Q: The target is N-acetylmuramoyl-L-alanine amidase from Eubacteriales, and the binder is a minibinder of 63 residues.
Target sequence: MQIRYIVLHGIADGETARQHAAHAASAAMGRSLHYYVDQTEVQQSVHDRFIAWHCGTRGVYYHPYCRNENSIGVALCGQMQTERRRFAPSVIHNAQALVRALMARYDIPAEHVLRHYDVTHKTCPAPFVECAACWTAIPDRTCAYPDIRTKITNHSFIRKKDKNTPKVDCFRRISI
Starting binder sequence: QKYTYDEALSILRSNPEFREVPVLNEIPKGVKLRRFESDKYLVNVSEKPDGRVFIKIHRAYPQ

This is the structural model for those sequences.
Amino acid sequence: MQIRYIVLHGIADGETARQHAAHAASAAMGRSLHYYVDQTEVQQSVHDRFIAWHCGTRGVYYHPYCRNENSIGVALCGQMQTERRRFAPSVIHNAQALVRALMARYDIPAEHVLRHYDVTHKTCPAPFVECAACWTAIPDRTCAYPDIRTKITNHSFIRKKDKNTPKVDCFRRISI
Amino acid sequence: QKYTYDEALSILRSNPEFREVPVLNEIPKGVKLRRFESDKYLVNVSEKPDGRVFIKIHRAYPQ
Repeated sequence: MQIRYIVLHGIADGETARQHAAHAASAAMGRSLHYYVDQTEVQQSVHDRFIAWHCGTRGVYYHPYCRNENSIGVALCGQMQTERRRFAPSVIHNAQALVRALMARYDIPAEHVLRHYDVTHKTCPAPFVECAACWTAIPDRTCAYPDIRTKITNHSFIRKKDKNTPKVDCFRRISI
Repeated sequence: QKYTYDEALSILRSNPEFREVPVLNEIPKGVKLRRFESDKYLVNVSEKPDGRVFIKIHRAYPQ
């Protein structure tokens, strides 16, 4: 089995990536993601070489191939805009940077960057299910957002493997 | 619960398939947490402030 997909999740409770990663590491049950991303940093809770439990279902799979066993789970969290259903732009930009790095590392095409919704029809990440135009912004086709990228490198696993990441612009990231 | 925190650690520390690895995430106040890896598994052993013990296991991709 190989990593073939990246699955985006949303946690709209205002808690930080550090708080979520801390809780996930010590929890017996529940969803576990590889990464939590907020406005300041990326936190890795499960190393990429291990399967995280982030997109399973007791019901029906709506994606023919994407499963826990072939995907990286990424949760957006932290700062929300005044509309409770949207993550702050800084959270979005940090998530885009992480997703771009993971795509390069695992040779994952934009078509394999999915919502949890695409796999199970859970309304997750809710802002990107309830606003389709907002979803197309996650693999952002622009590269001009350096002011927001601050803490993607906490615990540095992605960073050490990203120094060979191709310097391509962002416009090749989504295929609807 | 089936094992105490110390019993679970003793089992994992005595098994040559496992090595203890650093926990790089912040640990919540009052929680004990140790992390072990083998070729096949990532294992977190934790004790909550109320004494409940949890063992969380993640399977590795085949190498």
Nothing here has been measured in a laboratory: the structures are modelled, and each effect is judged by how favorably a structure prediction model rates the interface. The first step makes two replacements in binder loops, serine in place of Thr4 and threonine in place of Leu24. What do they do?

A: Together they are predicted to be beneficial, so both are carried forward and the new design becomes the reference. The contacts offer little explanation. Thr4 has no steady contact with the target, and neither does Ser4. Leu24 only grazes the target's Phe157, and Thr24 loses even that. Threonine is more polar than leucine, which may suit a side chain with so little to pack against, but the two replacements are not tested apart, so neither earns the credit.

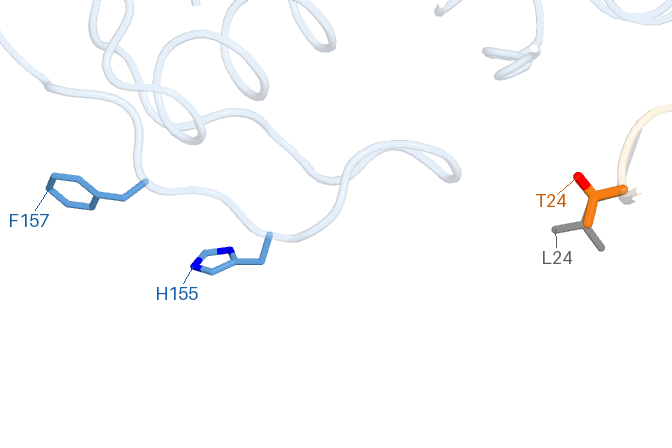
Threonine in place of Leu24, with the old side chain in gray, the new one in orange and the target's His155 and Phe157 in blue. Dashes in these pictures mark polar contacts in a single prediction; the text follows the consensus of the predictions, so the two can differ.

Q: The next step is aspartate in place of Asn15, in a binder loop. How does it compare with the reference?

A: Predicted affinity is lower, and Asn15 stays. No steady target contact is seen at this position before or after, so there is no lost bond to blame. What does change is the modelled placement of the binder, which shifts on the target. The replacement adds a negative charge at nearly constant size, so charge is a possible cause, though the contacts cannot confirm it.

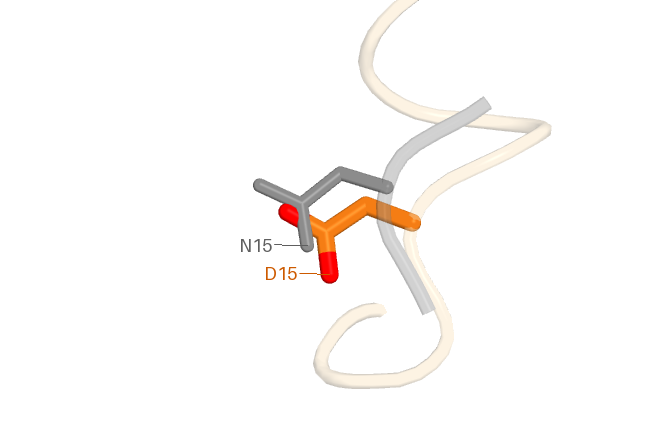
Aspartate in place of Asn15, where no target residue is close enough to be drawn.

Q: Now the loop near the binder's C-terminal end: arginine in place of Tyr61. Tyr61 packs on the target's Ile3, Arg49, Phe50, Ile51 and Glu69, and its side chain hydrogen-bonds to the backbone of Ser71. What happens?

A: This replacement is predicted to be beneficial, and Arg61 joins the reference. It still packs on Ile3, Arg49 and Phe50, and the backbone pairing with Arg49 survives. Its side chain now hydrogen-bonds to His34 and to the backbone of Asp48, Phe50, Glu69 and Ser71. Nearby, the binder's Pro62 gains a backbone pairing with Met1, while His58 trades a bond to the backbone of Ile51 for one to Ser32. The likely reason is that arginine's long, polar, charged side chain can serve many hydrogen-bonding partners here while keeping much of the packing.

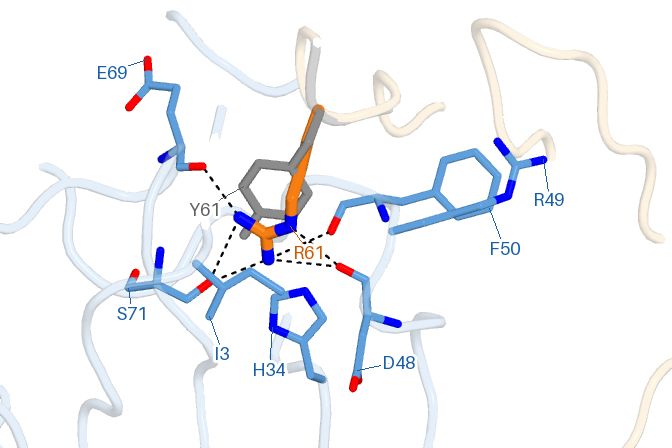
Arginine in place of Tyr61, with the old binder laid onto the new pose and the target's Ile3, His34, Asp48, Arg49, Phe50, Glu69 and Ser71 shown.

Q: Two positions earlier, on the binder's third strand, comes lysine in place of Arg59. Does it matter?

A: It is predicted to be neutral, and Arg59 is kept. In the reference this residue meets the target through a backbone pairing with Ile51, which Lys59 preserves. Arg61 loses its bond to the backbone of Phe50, without a clear cost. Both side chains are positively charged, which may be why the exchange changes so little.

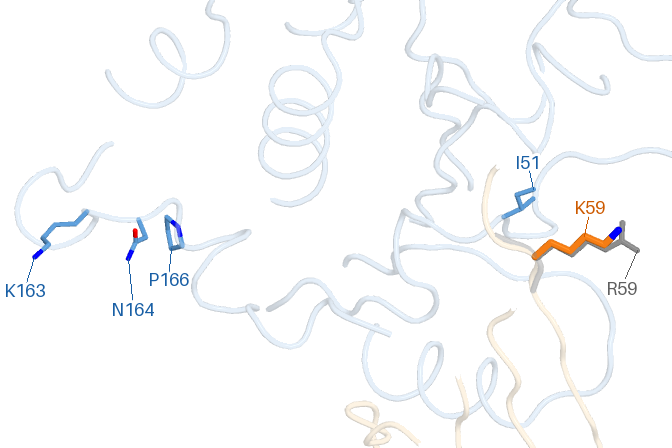
Lysine in place of Arg59, near the target's Ile51, Lys163, Asn164 and Pro166.

Q: The following step pairs alanine in place of Leu12, on the binder's helix, with tryptophan in place of Arg61. What is the combined effect?

A: The pair is predicted to be strongly deleterious, and neither replacement is kept. Leu12 packs on the target's Phe171, and the smaller Ala12 has no steady contact. Trp61 packs on Ile3, Arg49, Phe50, Glu69 and Asn70, but its side chain keeps only one of arginine's hydrogen bonds, the one to the backbone of Asp48. The binder also loses Leu33's packing on Ala25, His58's bond to Ser32 and Pro62's pairing with Met1. Lost hydrogen bonding and lost greasy packing are both plausible causes, and this step cannot divide the blame.

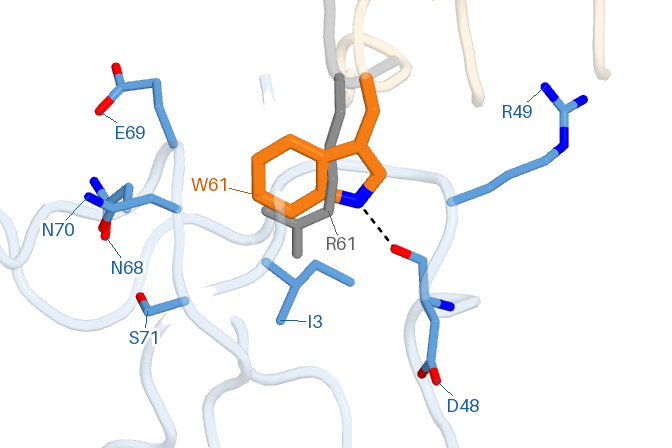
Tryptophan in place of Arg61, with the target's Ile3, Asp48, Arg49, Asn68, Glu69, Asn70 and Ser71.

Q: Another pair: lysine in place of Asn25, in a loop, and aspartate in place of Arg59. How do they fare?

A: Predicted affinity is lower, so the reference is unchanged. Asn25's side chain hydrogen-bonds to the backbone of the target's Gln44, and Lys25 has no steady contact. Asp59 keeps the backbone pairing with Ile51 and gains a salt bridge with Arg173, as opposite charges can. That new bridge does not rescue the design. Other contacts move in both directions, and the two replacements are not separated, so the loss at position 25 is only a suspect.

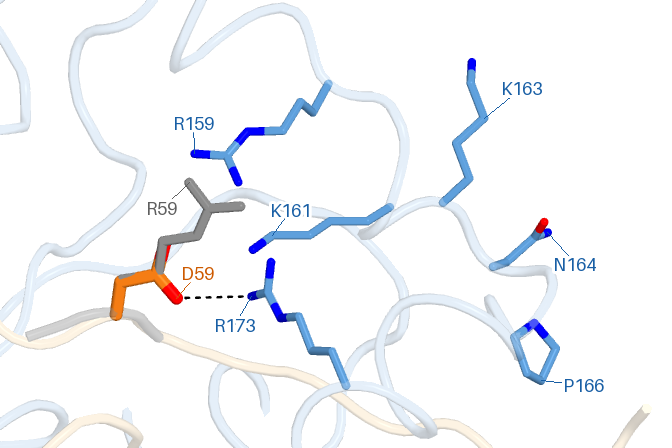
Aspartate in place of Arg59, with the target's Arg159, Lys161, Lys163, Asn164, Pro166 and Arg173.

Q: Position 59 again, this time leucine in place of Arg59. What is the result?

A: The predicted effect is neutral, and arginine remains. Leu59 keeps the backbone pairing with Ile51 and packs on the target's Trp53, a natural match for a greasy side chain. Elsewhere Asn25 packs on Ala21 and Asn44 bonds to the backbone of Ala25, but Asp39 loses its backbone hydrogen bond to Arg49. These gains and losses may roughly cancel.

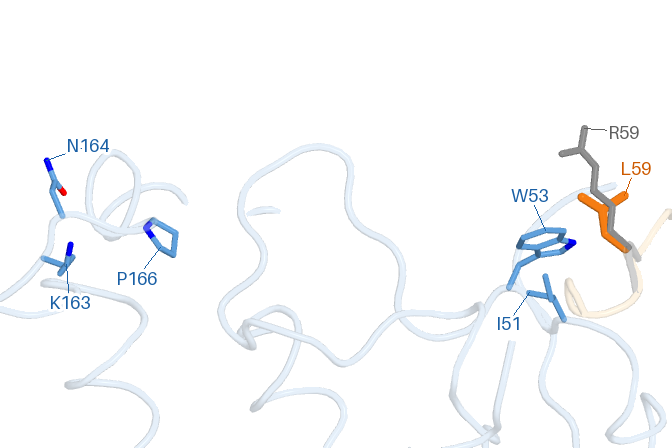
Leucine in place of Arg59, with the target's Ile51, Trp53, Lys163, Asn164 and Pro166.

Q: Next door, in the loop, comes glycine in place of Ala60. Is so small a trim noticed?

A: Yes, it is predicted to be deleterious, and Ala60 stays. Alanine packs on the target's Phe50, whereas Gly60 makes only slight contact with Arg49, Phe50 and Ile51. Glycine has no side chain to offer the aromatic ring, and that missing methyl group is the likeliest reason for the drop.

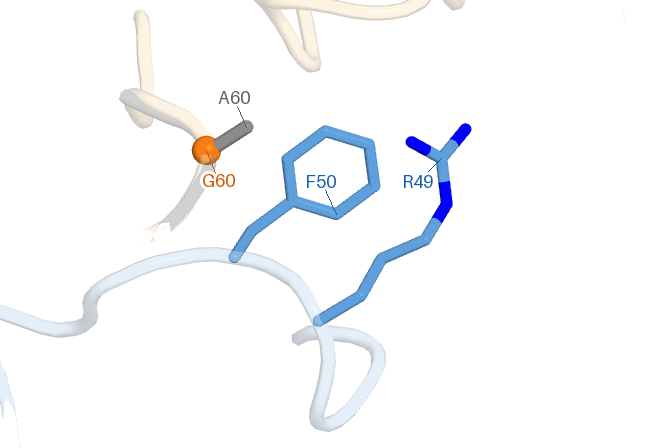
Glycine in place of Ala60, beside the target's Arg49 and Phe50.

Q: On the binder's second strand, consider tryptophan in place of Tyr41, which packs on the target's Ile174. What follows?

A: No real change: predicted affinity is about the same, and Tyr41 is retained. Trp41 gives up the packing on Ile174 and only brushes Phe50. The contact with Ile174 therefore seems to contribute little to the prediction, even though a larger aromatic ring does not preserve it.

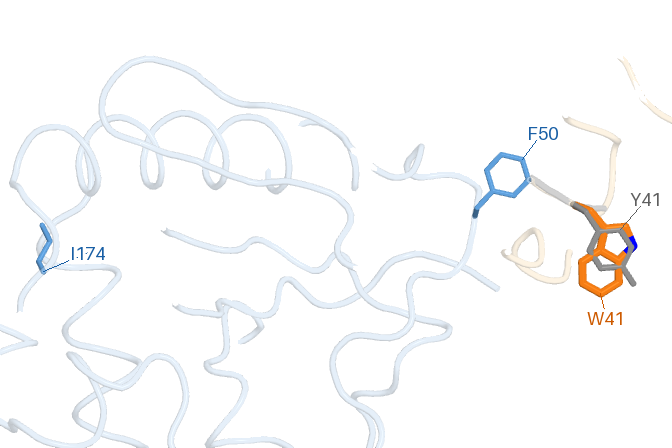
Tryptophan in place of Tyr41, with the target's Phe50 and Ile174.

Q: The same strand then receives phenylalanine in place of Tyr41 together with methionine in place of Lys48. How does this pair score against the reference?

A: It is predicted to be neutral, and neither replacement is adopted. Phe41, like tryptophan before it, leaves Ile174 and touches Phe50 only lightly. Lys48's side chain hydrogen-bonds to Ser26, both side chain and backbone, while Met48 packs on Ser26 instead. Packing may stand in for the lost polar contacts, but a paired step cannot show that either replacement is harmless alone.

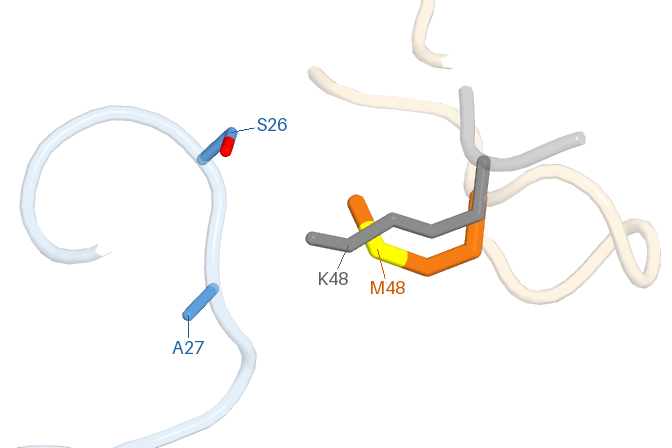
Methionine in place of Lys48, with the target's Ser26 and Ala27.

Q: Still on the second strand, tyrosine in place of Asn44, a residue that lies close to the target's Ala25 with little contact. What does the prediction say?

A: It is predicted to be strongly deleterious, and Asn44 is kept. The contact list alone would suggest otherwise: Tyr44 packs on Ala25 and its side chain bonds to the backbone of Ser45, while Asn25 gains packing on Ala21. Tyrosine is far bulkier than asparagine, so crowding is a reasonable guess, but the listed contacts do not show it.

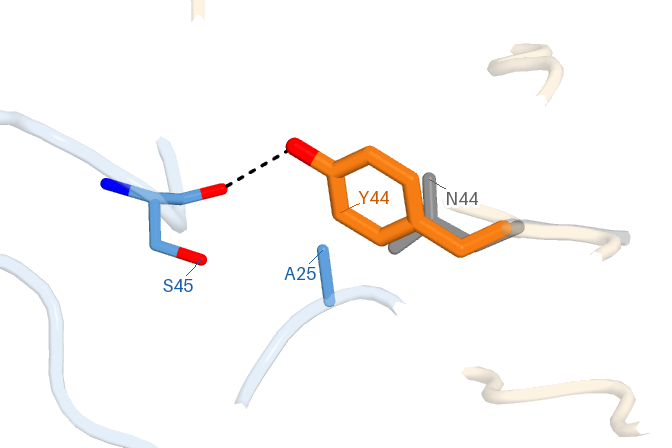
Tyrosine in place of Asn44, near the target's Ala25 and Ser45.

Q: On the third strand, lysine in place of Ile55 puts a charge where a greasy side chain packs on the target's Phe171. Is there a penalty?

A: None is predicted; the replacement is neutral, and Ile55 stays. Lys55 has no steady target contact, so the packing on Phe171 is lost outright. Other binder residues also pack on that ring, which may make this one contact dispensable.

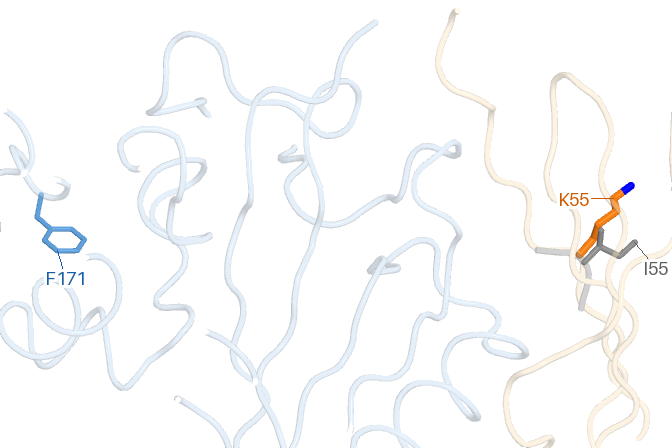
Lysine in place of Ile55, with the target's Phe171.

Q: Then comes serine in place of Asp39, a loop residue whose backbone hydrogen-bonds to the target's Arg49. What changes?

A: Predicted affinity hardly moves, and Asp39 remains. Ser39 loses that backbone bond and merely grazes Arg49. Arg61 also drops its bond to the backbone of Phe50, while Ile11 gains packing on Ser175. Removing a negative charge near Arg49 might be expected to hurt, yet no such cost appears.

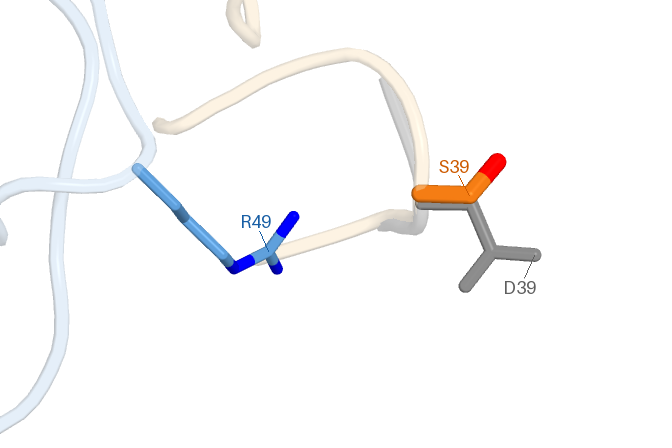
Serine in place of Asp39, with the target's Arg49.

Q: Two loop positions change together next: threonine in place of Asn15 and tyrosine in place of Arg19. In the current reference model, Asn15's side chain bonds to the backbone of Ser175, and Arg19 sits near the like-charged Arg49. What is the outcome?

A: The pair is predicted to be neutral and is not carried forward. Thr15 and Tyr19 both lack steady target contact, and Arg61 loses its packing on Phe50 and its bond to that residue's backbone. Relief of the repulsion between two positive charges may offset these losses, but the separate effects remain unknown.

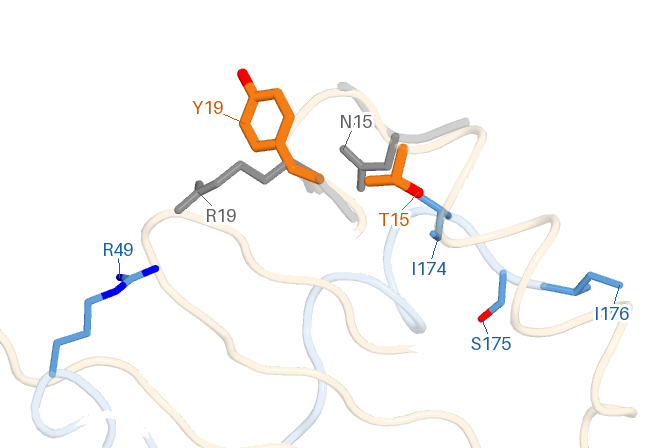
Threonine in place of Asn15 and tyrosine in place of Arg19, with the target's Arg49, Ile174, Ser175 and Ile176.

Q: Position 44 returns with aspartate in place of Asn44. How does it compare?

A: Predicted affinity is higher, and Asp44 enters the reference. It packs on the target's Ala25, where asparagine has only slight contact. Around it, Asn25 packs on Ala21, Arg35's side chain bonds to the backbone of Ser45 and Lys48 packs on Ser26, although Ser46 loses its bond to the backbone of Ser26. Aspartate is close to asparagine in size, so it may fit without tyrosine's bulk; why it surpasses asparagine is less clear from the contacts.

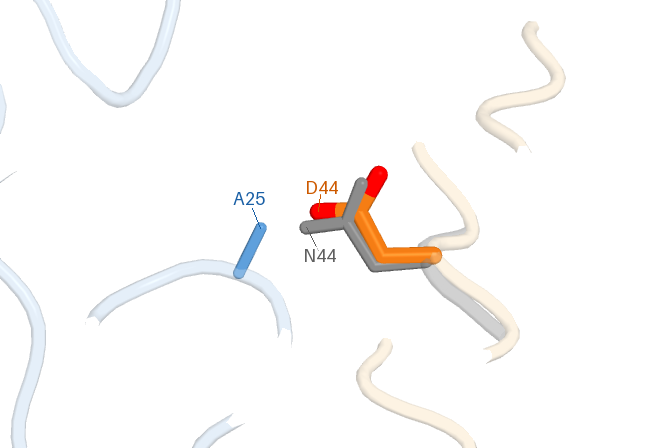
Aspartate in place of Asn44, with the target's Ala25.

Q: The second strand also receives isoleucine in place of Val43 plus proline in place of Ser46. What is their joint effect?

A: They are predicted to be neutral, and the reference stands. Ile43 loses valine's packing on Phe171, while Pro46 still packs on Ser26. Tyr3, Ile11 and Leu12 also come away from Phe171. So much lost packing without a predicted penalty is not explained by the contacts.

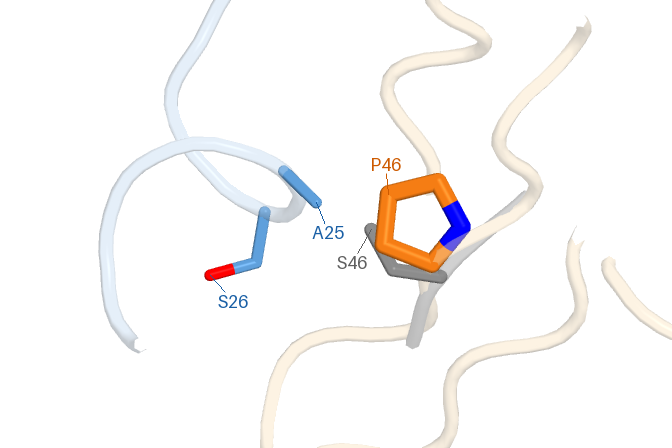
Proline in place of Ser46, with the target's Ala25 and Ser26.

Q: On the first strand, threonine in place of Glu37 removes a residue that forms a salt bridge with the target's Arg49 and packs on Phe50. What does that do?

A: Its predicted effect is neutral, and Glu37 is kept. Thr37 cannot form the salt bridge, being uncharged, but it still packs on Phe50. That retained packing may be enough to hold the prediction steady.

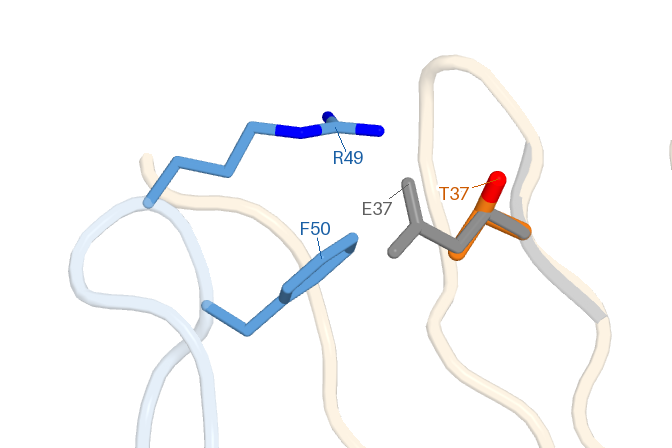
Threonine in place of Glu37, with the target's Arg49 and Phe50.

Q: Which design ends up best?

A: It is the one carrying Ser4, Thr24, Arg61 and Asp44, and its predicted affinity is much higher than the starting design's.
Final binder sequence: QKYSYDEALSILRSNPEFREVPVTNEIPKGVKLRRFESDKYLVDVSEKPDGRVFIKIHRARPQ

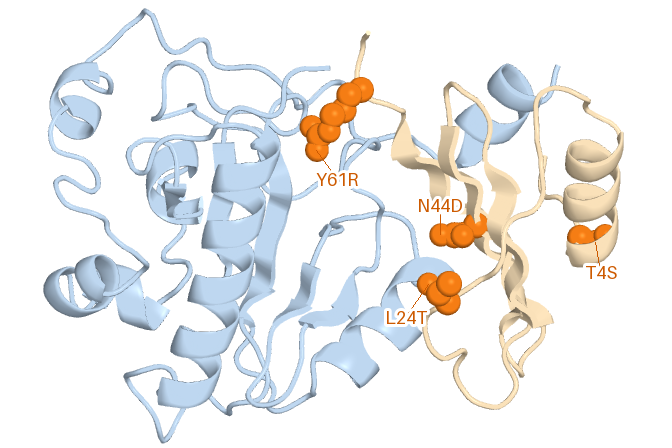
The whole final complex, with the target in pale blue, the binder in pale orange and the side chains that differ from the start as orange spheres.

Q: What, then, does this target want from a binder?

A: The predictions favor a long, positively charged, hydrogen-bonding side chain at position 61, where arginine reaches His34 and the backbone around Asp48, Glu69 and Ser71 while packing on Ile3, Arg49 and Phe50. Arginine outdoes tyrosine there; tryptophan fails only in company with Ala12, so its own share is unknown. At position 44, facing Ala25, they favor small, acidic aspartate over asparagine and warn against bulky tyrosine. Position 60 needs at least alanine's methyl group against Phe50, so glycine is best avoided.

Asn15 is better left than changed to aspartate, although threonine is tolerated alongside Tyr19. Asn25, which bonds to Gln44, and Leu12, which packs on Phe171, are sensible to keep, but their importance is unproven because each changes only in a pair. The gain from Ser4 and Thr24 is likewise shared.

Other places look forgiving. Position 59 accepts lysine or leucine, with its backbone pairing to Ile51 intact, while aspartate is tested only beside Lys25 in a weaker design. Single changes at Tyr41, Ile55, Asp39 and Glu37 leave the prediction about level. The broader lesson is that adding contacts is not enough: Tyr44 gains them and is still predicted to be much worse.